# Shaping a minibinder against a Pseudomonas protein domain

Our target was a Pseudomonas protein annotated as containing a dehydrogenase domain, and the sequence we used may be just one domain of it.

Here is the target: MTIESKDWYAQNNTMPGDQFFRVYGKVTVNHPGIEPVLVPYEGPQFLDLAMRLTLKLVEHEGIFPAVVCEKNVSFSAEALTQNVPFVEIRHEGKRLISMQVQQTC

And here is the starting minibinder, 89 residues long: GLLKLKFEIVDPENKKEVASAELTYPADLLKKGSTVAVNADSLFDVKKLNILDKTHSFSISADGKVIASAEAKISEDSKEVVFNNVYPN

The site centred on a target loop running from Pro44 to Ala50. It offered the greasy side chains of Phe46, Leu47 and Leu49, the polar Gln45 and the acidic Asp48. Nearby lay Gln82 and the basic Arg52, Arg90, Lys94 and Arg95.

The binder laid its third strand along this loop, with Thr35 against the target's Pro44 and both Val36 and Val38 against Leu47. Every structure here was computed, and every change in binding reflects how a prediction rated the interface, with nothing measured. Each mutant was built on the best design so far and compared with it.

## The third strand and the core beside it

We begin with A37E, which came out behind in the prediction. The binder's Ala37, in the third strand, had made backbone-to-backbone hydrogen bonds with the target's Gln45 and Leu47 while its methyl group rested on Phe46. With glutamate there, the binder could not be placed reliably. A long, charged side chain probably fitted poorly where the backbones ran so close.

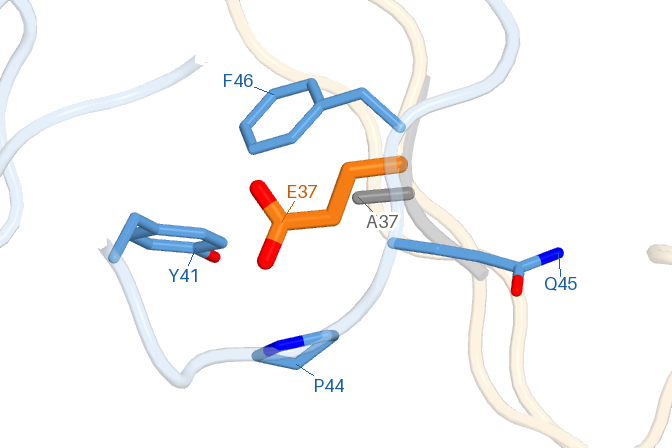
A37E beside the target's Tyr41, Pro44, Gln45 and Phe46, with the old side chain in gray, the new one in orange and target residues in blue. Dashes in these pictures mark polar contacts in a single prediction; the description keeps to bonds found in a majority of the models.

One residue along, V38A left the prediction about level. The binder's valine had leaned on the target's Leu47, whereas alanine only grazed Leu47 and Phe46. That contact seemed dispensable, but with no gain, the starting design stayed.

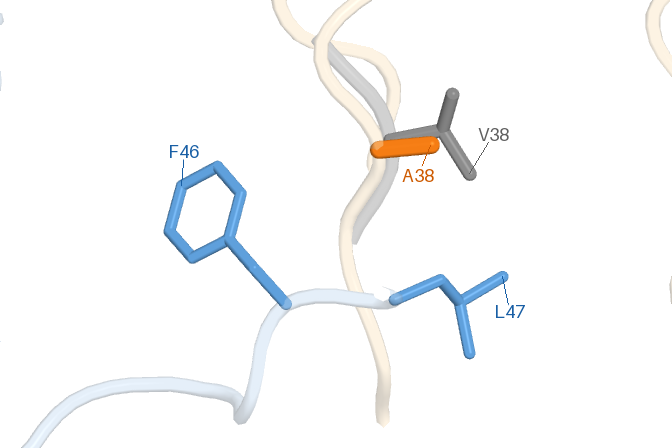
V38A with the target's Phe46 and Leu47.

With A37F, the mutant came out far behind, and its predicted placement was uncertain. You might expect a new ring to stack on the target's Phe46. But since both glutamate and phenylalanine fared poorly, the likelier reading was that the paired backbones left little room beyond alanine's methyl.

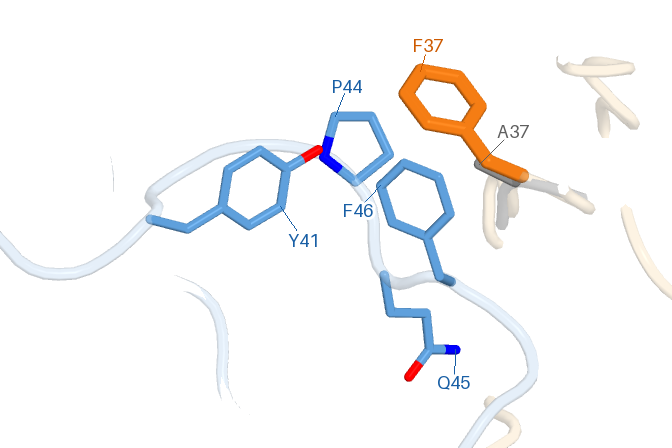
A37F with the target's Tyr41, Pro44, Gln45 and Phe46.

In the fourth strand, I60D also fell far behind in the prediction. The binder's Ile60 had only brushed the target's Leu47, and the aspartate mutant had no dependable binding arrangement. So faint a contact hardly explained the drop. Perhaps the charge disturbed the binder's own hydrophobic core.

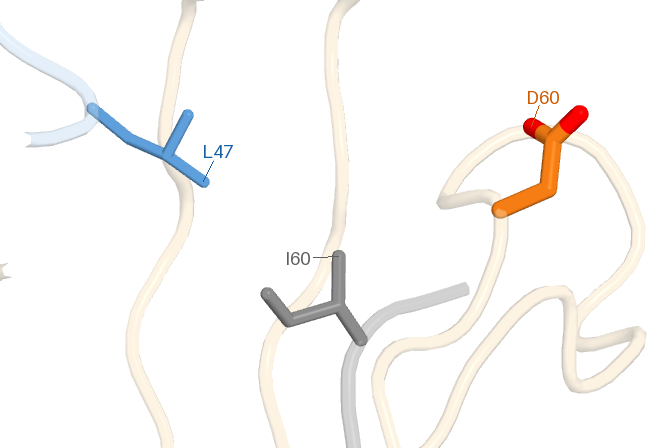
I60D near the target's Leu47, with the mutant laid onto the earlier design's pose.

## The second and third strands

The pair P26W and V38M came out behind. In the binder's second strand, Pro26 had rested on the target's Leu49, and tryptophan kept that contact while reaching Gln82 and Val84. Met38 gave up valine's hold on Leu47 and just skimmed Phe46, while the binder's Phe7 settled against Leu47. Touching more of the target did not help, and the contacts did not show which replacement was costly.

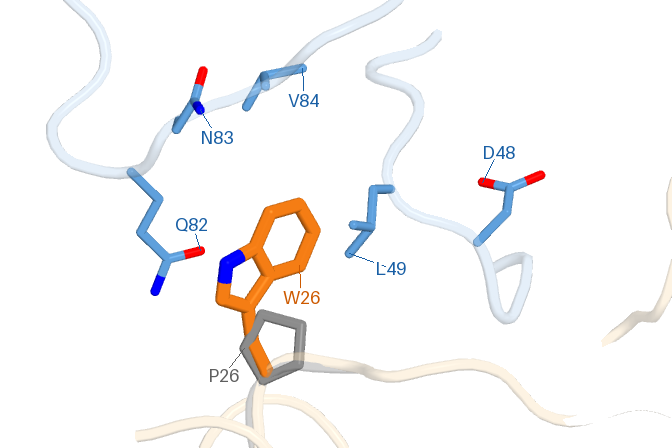
P26W among the target's Asp48, Leu49, Gln82, Asn83 and Val84, with the old binder laid onto the new pose.

Next came V36M with N39F, and the prediction put this mutant far behind. The binder's Val36 had sat against the target's Leu47, while Asn39 lightly touched Phe46 and Arg95. Afterwards no trustworthy complex emerged. Either larger side chain could have crowded the third strand's approach to the loop.

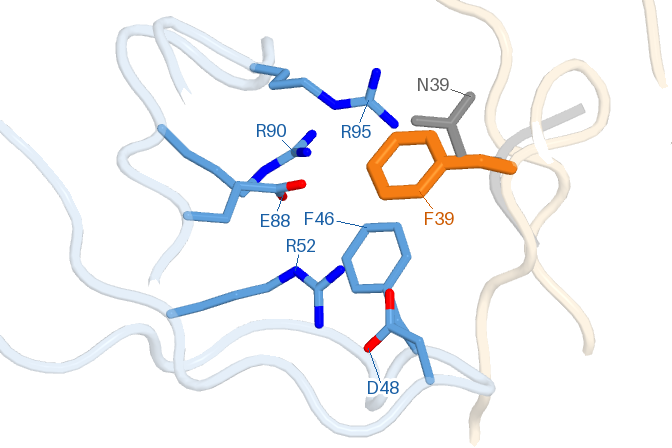
N39F with the target's Phe46, Asp48, Arg52, Glu88, Arg90 and Arg95.

Combining A37G and D41I gave a mutant that came out behind, with its position on the target unresolved. Glycine removed the methyl that had met the target's Phe46 and may have loosened the strand. Isoleucine, in the following binder loop, could not form Asp41's salt bridge to the target's Arg95. Position 37 might have needed a side chain that was small yet present, though this pair could not establish that.

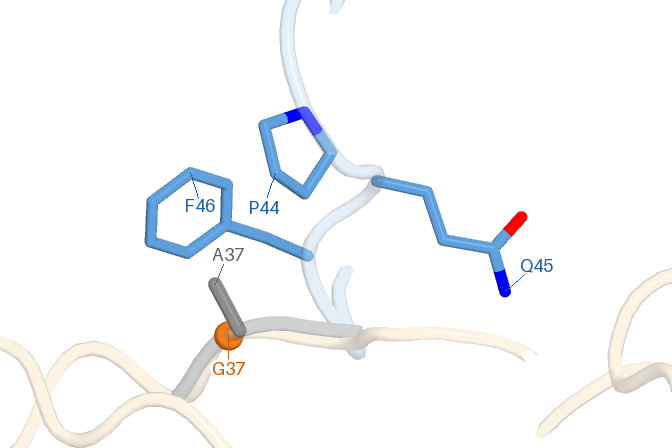
A37G with the target's Pro44, Gln45 and Phe46.

For V38E, the prediction hardly moved. The binder's glutamate still lay against the target's Leu47, presumably through its carbon stem, although its charge came close to the similarly charged Asp48. Having accepted both alanine and glutamate, position 38 looked forgiving. We were still on the starting design.

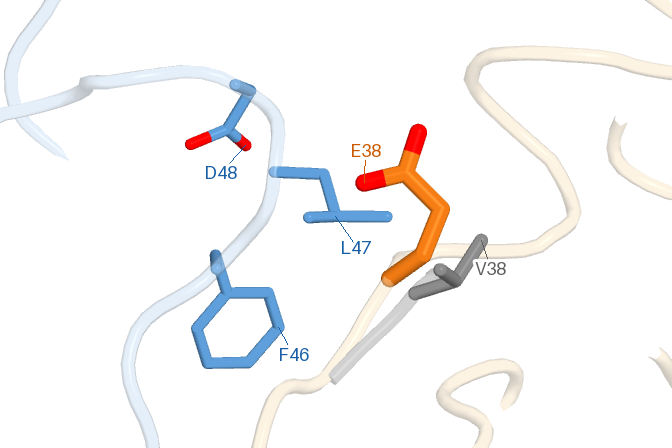
V38E with the target's Phe46, Leu47 and Asp48.

## Around Leu47 and the basic patch

L5F together with Y25H came out far behind in the prediction. The binder's Leu5, in the first strand, had been at the fringe of the target's Leu47. Its Tyr25, in the second, had hydrogen-bonded to Gln45 and lain across Gln45, Leu47 and Asp48. The mutant could not be positioned with any certainty. A smaller, more polar histidine may have covered that surface poorly, but Phe5 could also have been responsible.

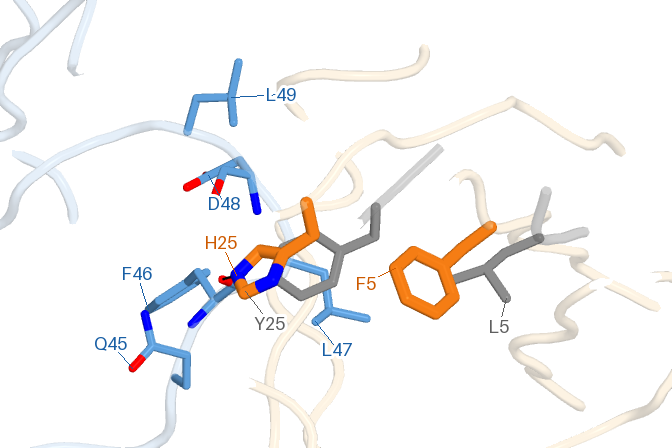
Y25H and L5F with the target's loop from Gln45 to Leu49.

When L5F was paired with E80G, the mutant again finished far behind, without a reliable predicted complex. The binder's Glu80, in the sixth strand, had rested on the target's Phe46 and formed a salt bridge with Arg90, and glycine could supply neither. Still, this mutant shared Phe5 with the previous one, so the lost acid was only one suspect.

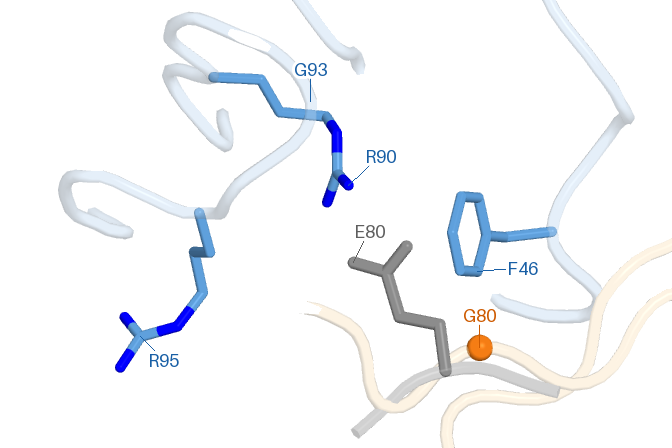
E80G with the target's Phe46, Arg90, Gly93 and Arg95.

D77S with E80D came out about even. In a binder loop, Asp77 had just reached the target's Lys94, and serine made similarly faint contact with Lys94 and Gly93. Asp80 preserved both the Phe46 contact and the Arg90 salt bridge, suggesting that a shorter acid could do the same job.

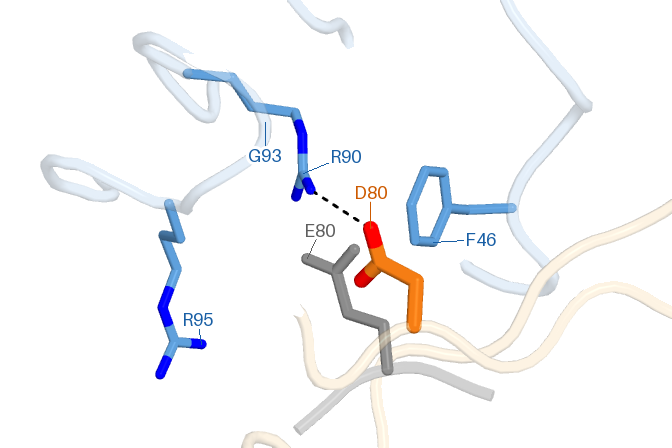
E80D with the target's Phe46, Arg90, Gly93 and Arg95.

The loop replacement D41P made little predicted difference. The binder lost its salt bridge to the target's Arg95, and proline found no lasting contact, while the binder's Thr35 gained a backbone-to-backbone hydrogen bond with Gln45. Either the salt bridge contributed little or the new bond offset its loss.

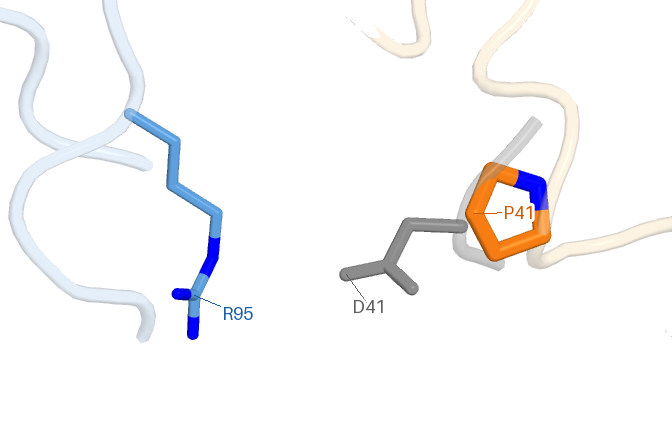
D41P with the target's Arg95.

The mutant carrying Y25R and D77N came out behind, and its placement was doubtful. Arginine might seem a natural partner for the target's Asp48, but it replaced the binder ring that had covered Leu47. Asn77 removed a charge that had only been on the edge of Lys94. The lost ring seemed the likelier cause, although the two were not separated.

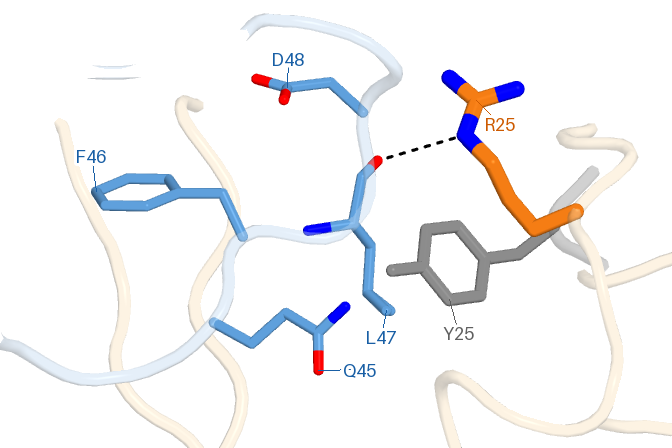
Y25R with the target's Gln45, Phe46, Leu47 and Asp48.

V38L and E80Y together landed far behind in the prediction, with no convincing arrangement of the two proteins. Leucine was a modest change from the binder valine beside the target's Leu47. Tyrosine put a bulky, neutral ring where an acid had paired with Arg90. Given the earlier tolerance at position 38, suspicion fell more on Tyr80. The starting design remained the best design so far.

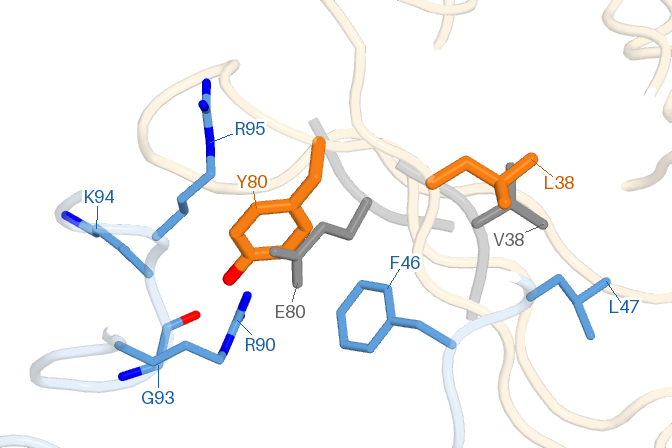
E80Y and V38L with the target's Phe46, Leu47, Arg90, Gly93, Lys94 and Arg95, the mutant laid onto the earlier design's pose.

## The face toward Gln45 and Asp48

Now take Y25F, which came out ahead in the prediction. Removing the hydroxyl cost the binder a hydrogen bond to the target's Gln45, but the ring still lay across Gln45, Leu47 and Asp48. The binder's Thr35 gained a backbone-to-backbone bond with Gln45, while Leu29 lost its backbone bond to Gln45 and Asp41 lost its salt bridge to Arg95. The ring appeared to be the useful part, and dropping the hydroxyl may have let the strand settle closer. Phe25 was carried forward.

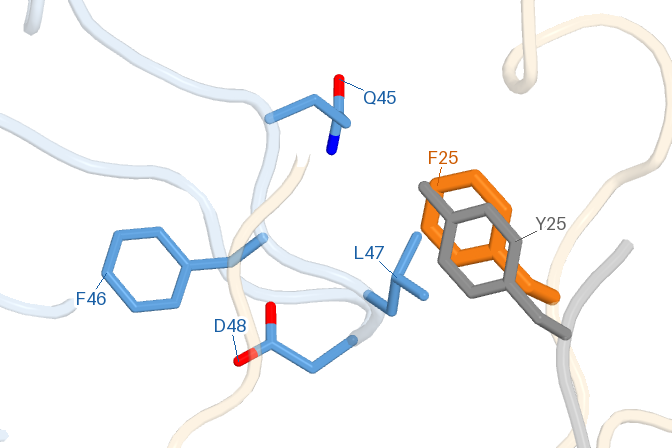
Y25F with the target's Gln45, Phe46, Leu47 and Asp48.

On that background, L5H came out ahead and became the best design so far. The binder's leucine had scarcely reached the target's Leu47, and histidine made no consistent target contact. Around it, the binder's Leu29 moved against Gln45 and Leu30 against Leu47, while Phe25 and Thr35 lost their contacts with Gln45. The benefit was presumably indirect, perhaps through repositioning of the loop holding Leu29, and the contacts alone did not explain it.

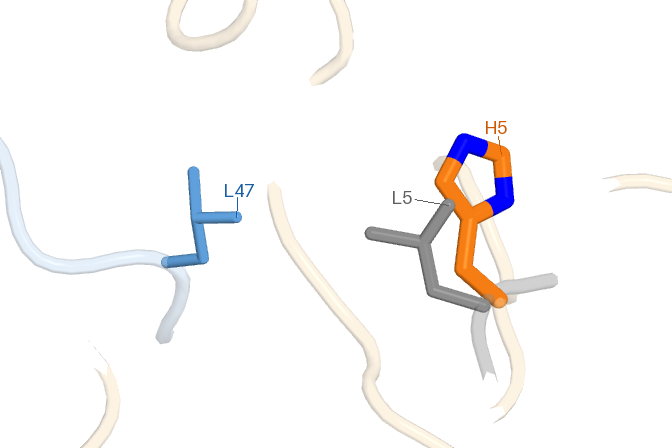
L5H with the target's Leu47.

Adding T24I and L29K produced a mutant that came out ahead in the prediction, and both replacements were kept. In the binder's second strand, Ile24 only skirted the target's Leu47, Asp48 and Leu49, as threonine had. In the following loop, Lys29 retained leucine's contact with Gln45, added hydrogen bonds to the backbone of Phe46, Asp48 and Ala50, and formed a salt bridge with Asp48. It also came near the target's positively charged Arg52, and the binder's Leu30 left Leu47.

Lysine suited such a spot, since its long stem could lie along the surface while its charged tip met backbone oxygens and an acid. That made Lys29 the likelier source of the gain, though it was never tried without Ile24.

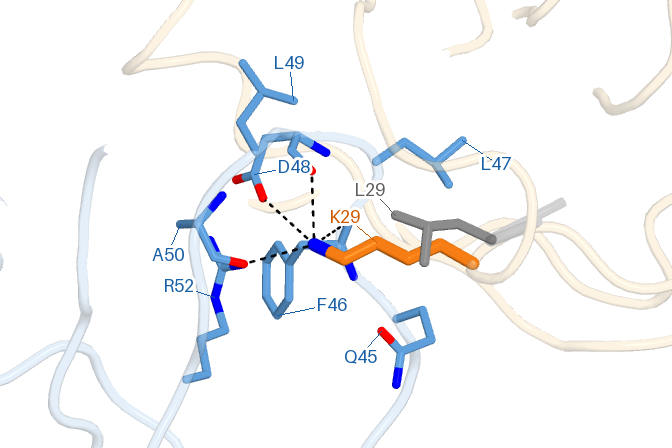
L29K with the target's loop from Gln45 to Ala50, and Arg52.

With F25L and K29R, the prediction dropped far behind. The binder's Leu25 still met the target's Leu47 but no longer Asp48. Arg29 kept the Gln45 contact and the bonds to the Phe46 and Asp48 backbone, and was clear of Arg52, but lost the Ala50 bond and the salt bridge. Elsewhere in the binder, Leu23 left Leu47, Leu30 returned to it, Asp41 regained Arg95, and Glu80 approached the target's like-charged Glu88. Arginine's broad tip may have fitted less well than lysine's, or leucine may have been a poor substitute for the ring. Neither replacement was kept.

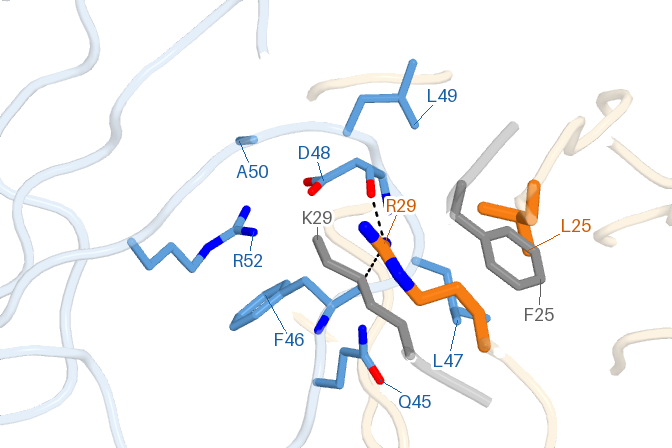
K29R and F25L with the target's loop from Gln45 to Ala50, and Arg52.

## What this target asks of a binder

The best design overall carried L5H, T24I, Y25F and L29K. It came out far ahead of the start in the prediction, and its interface was modelled with confidence.

Here is its sequence: GLLKHKFEIVDPENKKEVASAELIFPADKLKKGSTVAVNADSLFDVKKLNILDKTHSFSISADGKVIASAEAKISEDSKEVVFNNVYPN

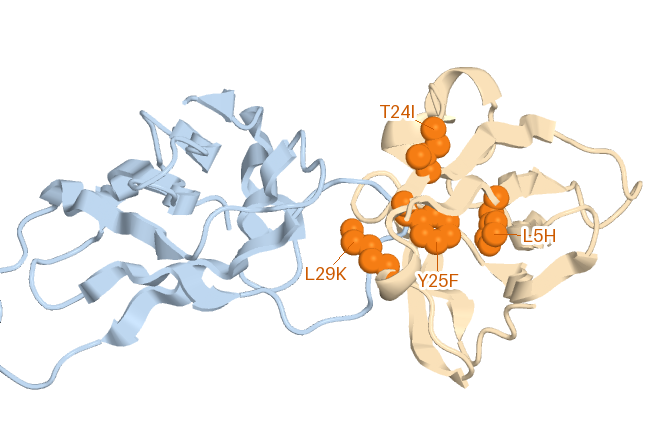
The whole final complex, with the target in pale blue, the binder in pale orange and the side chains that differ from the start as orange spheres.

The predictions favored a binder strand paired with the backbone of the target's Gln45 and Leu47, with alanine at binder position 37 against Phe46 and Thr35 against Pro44. They favored a hydrophobic cradle for Leu47, made from the binder's Leu23, Phe25, Val36 and Val38, with phenylalanine preferred to tyrosine at 25. For the polar contacts, the favored design put a lysine at 29 to meet the target's Asp48 and loop backbone, and an acid at 80 to meet Phe46 and Arg90. Histidine at 5 helped, apparently indirectly, while binder positions 38, 41 and 77 tolerated some change.

The predictions argued most directly against a large side chain at binder position 37 and aspartate in place of Ile60. Less certainly, because those replacements came in pairs, they argued against glycine at 37, phenylalanine at 5, giving up the benzene ring at 25, exchanging Lys29 for arginine and removing the acid at 80.